Client: The target is a crAss001_48 related protein from Aeromonas salmonicida: MSDQHIERMRKEHAELCDRLSKLNAFITTDTFGNLAIDEQNRMKRQLVAMREYADMLEARLAAVEEFRAA

My starting minibinder is: MAERFLELGRYAKTEQAKDMFRFIADRLRRSGYRNADEVYEIMLRGLGEFARENGVSENHPDYIYVYTVIRLHRRIAQHYFARQ

A model of the two together, with the target as the first chain:
Amino acid sequence: MSDQHIERMRKEHAELCDRLSKLNAFITTDTFGNLAIDEQNRMKRQLVAMREYADMLEARLAAVEEFRAA
Amino acid sequence: MAERFLELGRYAKTEQAKDMFRFIADRLRRSGYRNADEVYEIMLRGLGEFARENGVSENHPDYIYVYTVIRLHRRIAQHYFARQ
Repeated sequence: MSDQHIERMRKEHAELCDRLSKLNAFITTDTFGNLAIDEQNRMKRQLVAMREYADMLEARLAAVEEFRAA
Repeated sequence: MAERFLELGRYAKTEQAKDMFRFIADRLRRSGYRNADEVYEIMLRGLGEFARENGVSENHPDYIYVYTVIRLHRRIAQHYFARQ
């Protein structure tokens, strides 16, 4: 995998983590708790999907980062 | 492991998150570790220490962001030590 592809994956992961952290933080707010219950459930499911995607990017990055650590 | 962790954190968007990465990397540099579990424990302890000292909630976006990158670095450490 080229350095350019690795860097794009790092950036994609960082952007996803940024969005994930903001959604996770919002879910802990009173504003979230005042949303309709169906919307609360959809946003929680969105968070689950984002975590799964982040997990897969992390696995791919960890494998590639191992080779570059040398 | 410290320098790789800092590299993972270079996309941080806030000065607080950047400070968190530097603080945790310093803990890694100063610590001895023999496996990925110890690397993970050092990083989590550093995050908790920073948060307590600076009044950062576990629900704060910066805390969550840094925690997510710590999970990635744990996987890197696991791969590194699996080759030993």

Where do they meet?

Consultant: Mainly on two helical stretches of the target, E7 to T28 and R51 to A63, and the loop that follows. The binder's helix 4 supplies most contacts. All structures and outcomes here are computed, not measured.

Client: Binder R75, in helix 4, rests against target E58 and A59. Is R75Y bad news for predicted binding?

Consultant: Yes, and the mutant has no reliable pose. A flexible cation may suit acidic E58 better than a rigid ring does. The start remains the working design.

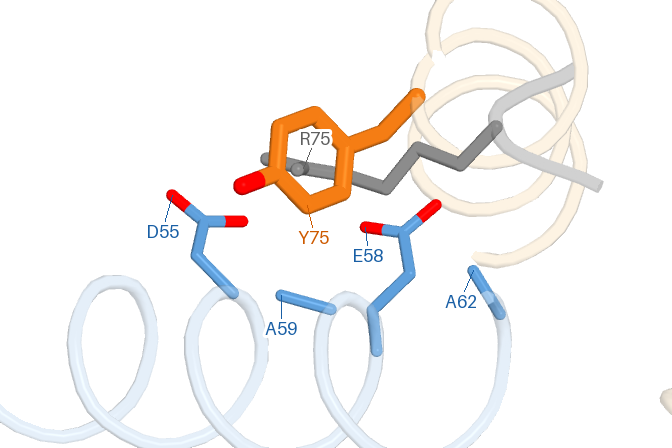
R75Y near target D55, E58, A59 and A62, with the old side chain gray, the new one orange and target residues blue. Here and below, any dashes link polar atoms that lie close in one sampled model; some don't hold up in repeat predictions, and the text doesn't count them.

Client: Binder T68, also in helix 4, touches target C17. Would T68W be expected to raise or lower binding?

Consultant: Raise it, greatly. Tryptophan reaches target C17, L20, R51, A54 and E58, probably filling space between the helical stretches that threonine leaves empty. Binder R75 also gains salt bridges to target D55 and E58. This becomes the working design.

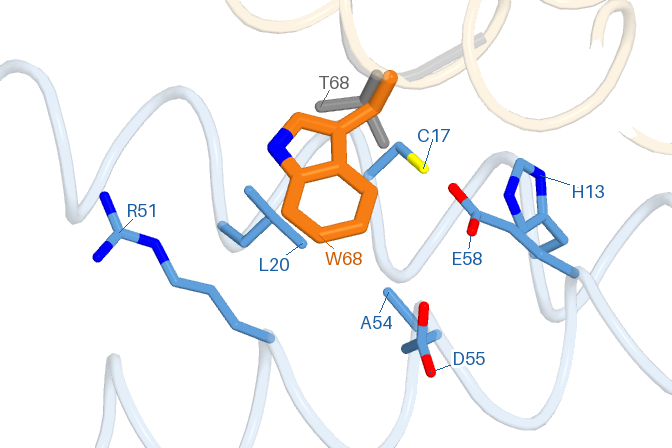
T68W among target H13, C17, L20, R51, A54, D55 and E58.

Client: Binder R45, in helix 3, has no lasting target contact. Is R45E tolerated without loss of predicted affinity?

Consultant: Yes, with affinity about unchanged. Glutamate makes no steady contact either, so the charge reversal is probably too remote to matter. It is not kept.

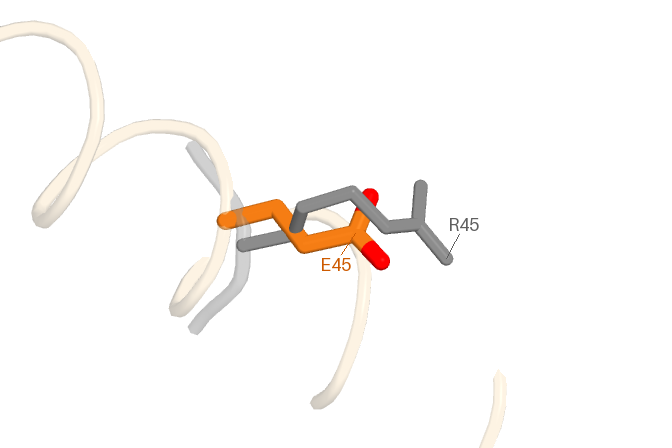
R45E, with no target residue close enough to draw.

Client: Binder R10, in helix 1, pairs with target E7 but lies near the target's own R10. Good or bad for binding: R10F?

Consultant: Neither, as predicted. Phenylalanine has no stable contact, and losing both an attraction and a repulsion may even out. Arginine stays.

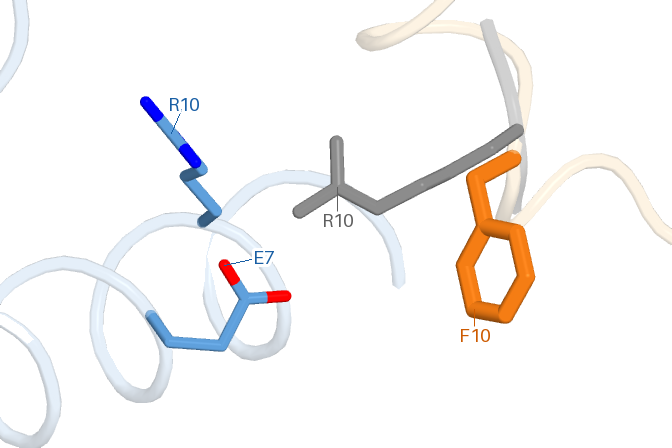
Binder R10F beside target E7 and R10.

Client: Binder V69, in helix 4, makes no regular target contact. What happens to binding with V69I?

Consultant: It is predicted to go up. Isoleucine only grazes target H13, and binder R83 loses its salt bridge to target E66, so the contacts hardly explain the gain. Isoleucine may simply suit the helix better. V69I joins T68W in the working design.

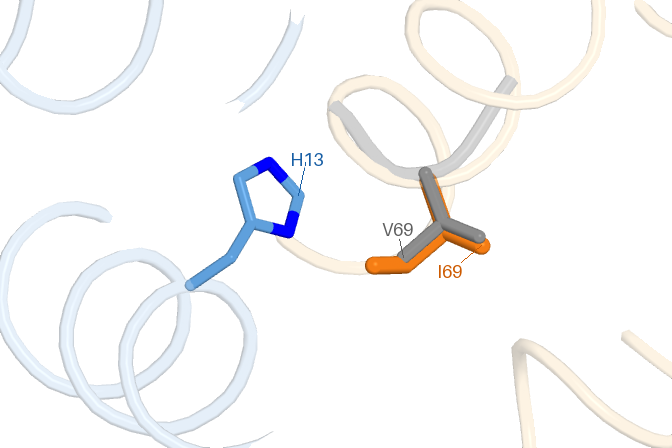
V69I beside target H13.

Client: Binder H60, in a loop, brushes target A25. In your opinion, does H60Y push affinity up or down?

Consultant: Neither direction, the predictions suggest. Tyrosine brushes A25 just as lightly, so the larger ring seems to find nothing more to hold. Histidine stays.

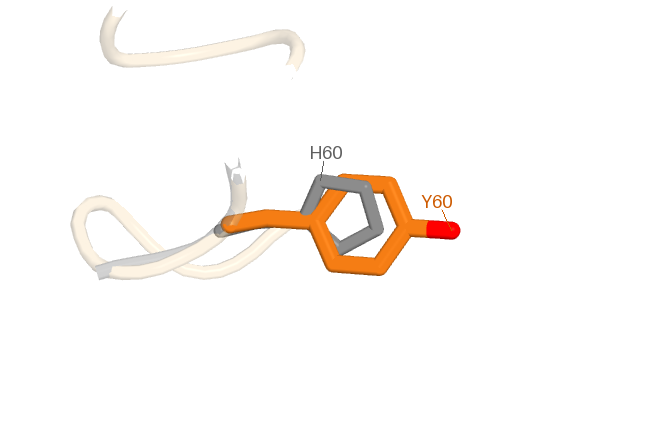
H60Y, with no target residue near enough to show.

Client: Binder I69 grazes target H13. Is I69P bad news for binding?

Consultant: Yes, predicted binding falls. Proline has no steady target contact, and binder R75 loses its salt bridge to target E58. Lacking a backbone NH, proline probably distorts the helix that carries the interface. Isoleucine stays.

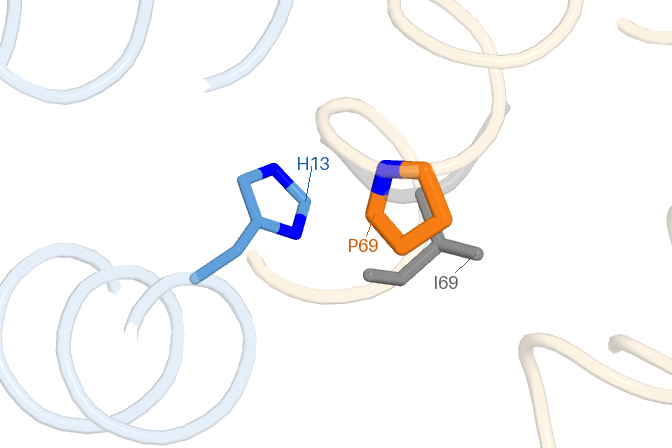
I69P next to target H13.

Client: Binder R83, at the end of helix 4, lightly touches target E66 and F67. Should R83M raise or lower binding?

Consultant: Neither; it is expected to stay about level. Methionine just skims E66, suggesting that charge at this edge contributes little. The mutation is not kept.

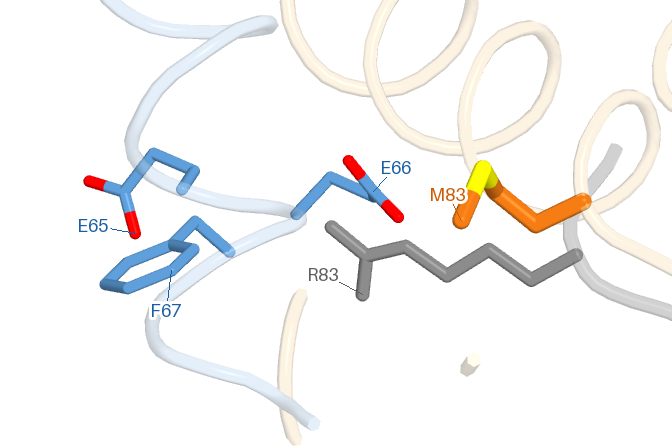
R83M near target E65, E66 and F67.

Client: Binder R71, in helix 4, forms salt bridges with target D55 and E58. Is R71Y tolerated?

Consultant: No, predicted affinity drops sharply, and no dependable pose emerges. Neutral tyrosine cannot balance these carboxylates, which likely accounts for the loss. Arginine stays.

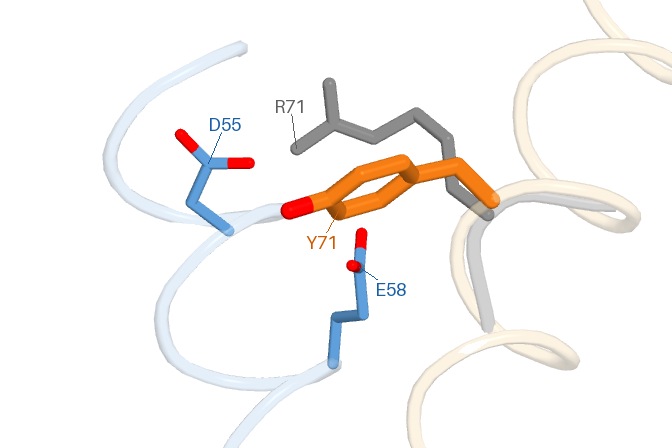
R71Y laid onto the working design's pose, with target D55 and E58.

Client: Binder H79, in helix 4, lies against target A62 and A63. Good or bad for binding: H79R?

Consultant: Neither, by prediction. Arginine keeps that packing and adds hydrogen bonds to the backbone of both alanines. Such bonds may only replace ones to water. Histidine stays.

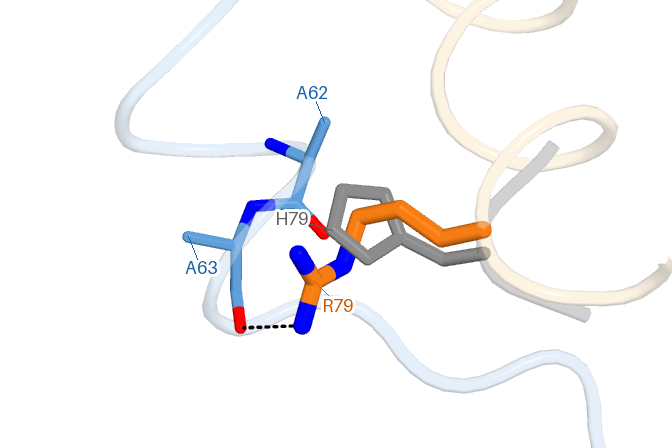
H79R against target A62 and A63.

Client: Binder A2, in helix 1, has no persistent target contact. What happens to binding with A2E?

Consultant: It is predicted to stay put. Glutamate finds no steady partner either, presumably facing solvent. It is not carried forward.

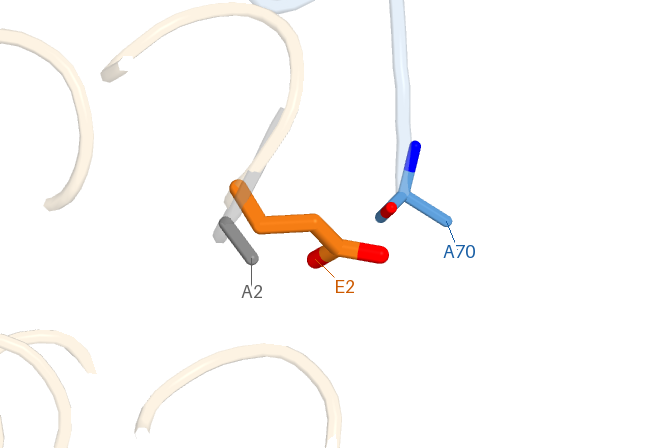
A2E with target A70.

Client: Back to binder R10, near target E7 and R10. Would you say R10Y pushes affinity up or down?

Consultant: Neither, in the predictions. Like phenylalanine, tyrosine makes no lasting contact, so this spot seems to offer a ring nothing. The working design is unchanged.

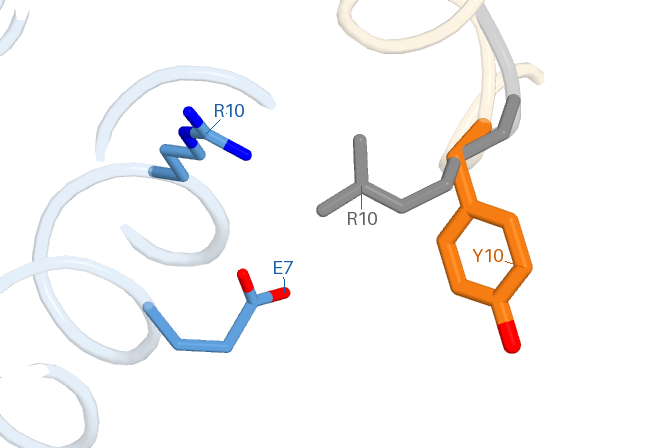
Binder R10Y near target E7 and R10.

Client: Binder W68 now nestles against target C17, L20, R51, A54 and D55. Is the reversion W68T bad news?

Consultant: Yes, predicted binding is far weaker, with no trustworthy pose. Even with I69 present, the interface appears to depend on the large ring as an anchor. Tryptophan stays.

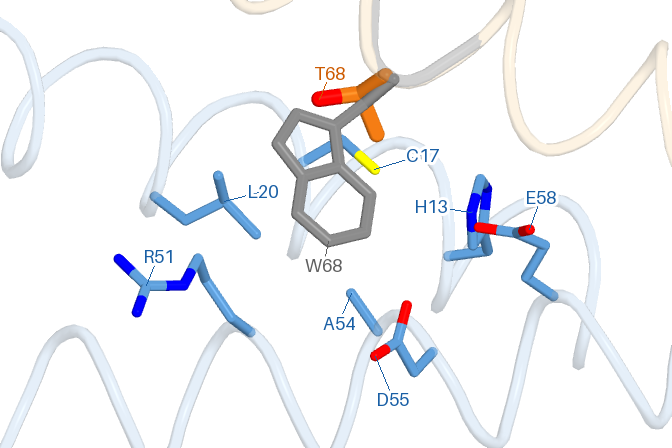
W68T laid onto the working design's pose, with target C17, L20, R51, A54 and D55.

Client: Binder R75 now contacts target E58, A59 and A62, with a salt bridge to E58. Would R75Y raise or lower binding in this background?

Consultant: Lower it, by prediction. Tyrosine packs against E58 and A62 but loses A59 and the salt bridge. It also fares worse in the starting design, which lacks that bridge, so shape probably matters alongside charge. Arginine stays.

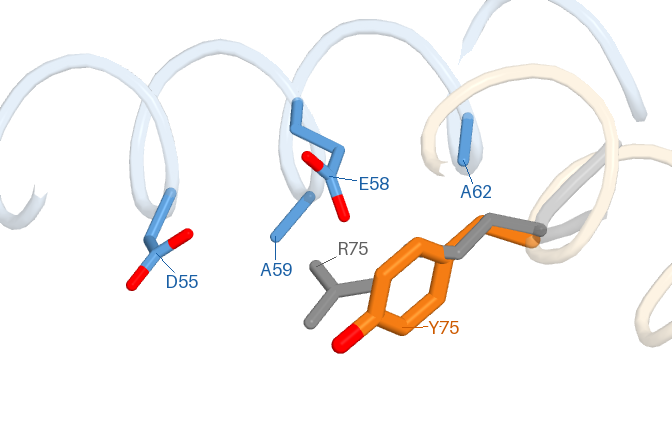
R75Y in the working design, near target D55, E58, A59 and A62.

Client: Binder L72, in helix 4, sits against target H13, E58 and L61. Is L72W tolerated?

Consultant: No, computed affinity falls. Tryptophan keeps those contacts and adds target A62, but binder W68 loses target C17, L20 and A54. Extra bulk one turn away seems to dislodge the anchor. Leucine stays.

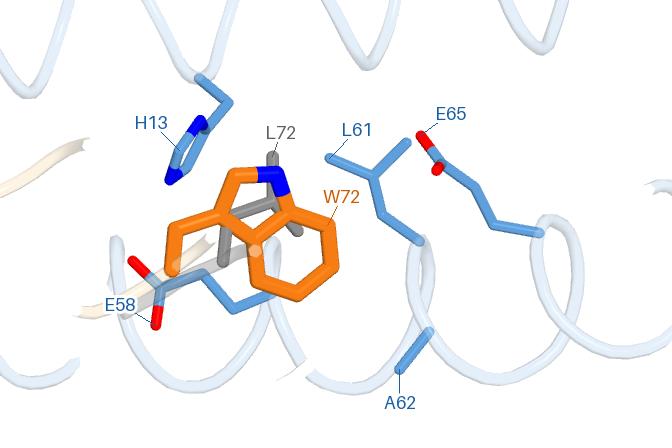
L72W among target H13, E58, L61, A62 and E65.

Client: Binder I76, in helix 4, presses on target A62 and E65. Good or bad for binding: I76T?

Consultant: Bad, the predictions say. Threonine scarcely reaches either residue. Being smaller and more polar, it probably gives up useful nonpolar packing. Isoleucine stays.

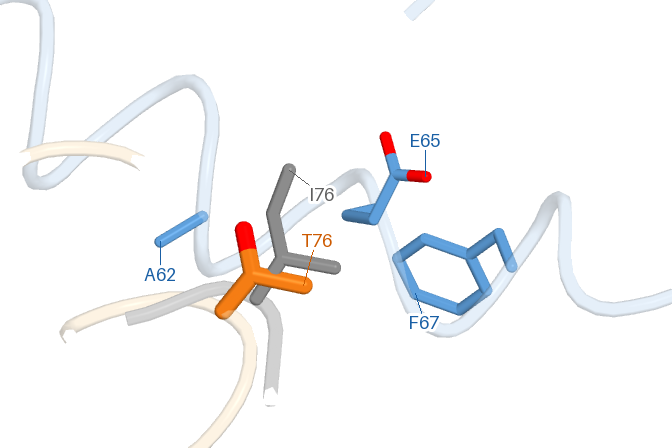
I76T near target A62, E65 and F67.

Client: Binder R4, in helix 1, pairs with target E65 and lies close to target R10. What happens to binding with R4L?

Consultant: It is expected to hold about steady. Leucine only brushes target R10 and A69. Again, a lost salt bridge may be offset by relieved repulsion. Arginine stays.

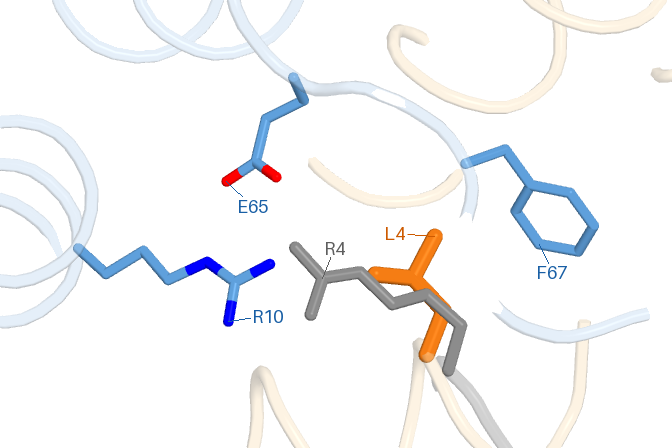
R4L near target R10, E65 and F67.

Client: Which design comes out best overall?

Consultant: The one carrying T68W and V69I, with a confidently modelled interface and far better predicted binding than the start: MAERFLELGRYAKTEQAKDMFRFIADRLRRSGYRNADEVYEIMLRGLGEFARENGVSENHPDYIYVYWIIRLHRRIAQHYFARQ

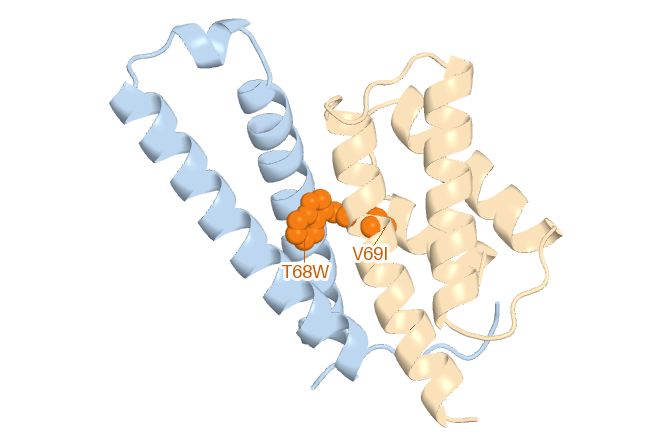
The final complex, with the target pale blue, the binder pale orange and the side chains of W68 and I69 as orange spheres.

Client: So what does this target want from a binder?

Consultant: The predictions favor an intact helix 4 anchored by tryptophan at binder position 68, against target C17, L20, R51 and A54. They favor arginine at 71, facing target D55 and E58, and at 75, facing E58. Medium-sized nonpolar side chains suit the rest of the core: leucine at 72, isoleucine at 76 and, for less clear reasons, isoleucine at 69.

Binder Y11, K13, N59, P61, I64 and Y65 also contact the target, but their preferences are untested. The mutations at 2, 4, 10, 45, 60, 79 and 83 make little predicted difference. The predictions argue against threonine at 68 or 76, proline at 69, tyrosine at 71 or 75, and crowding the anchor with tryptophan at 72.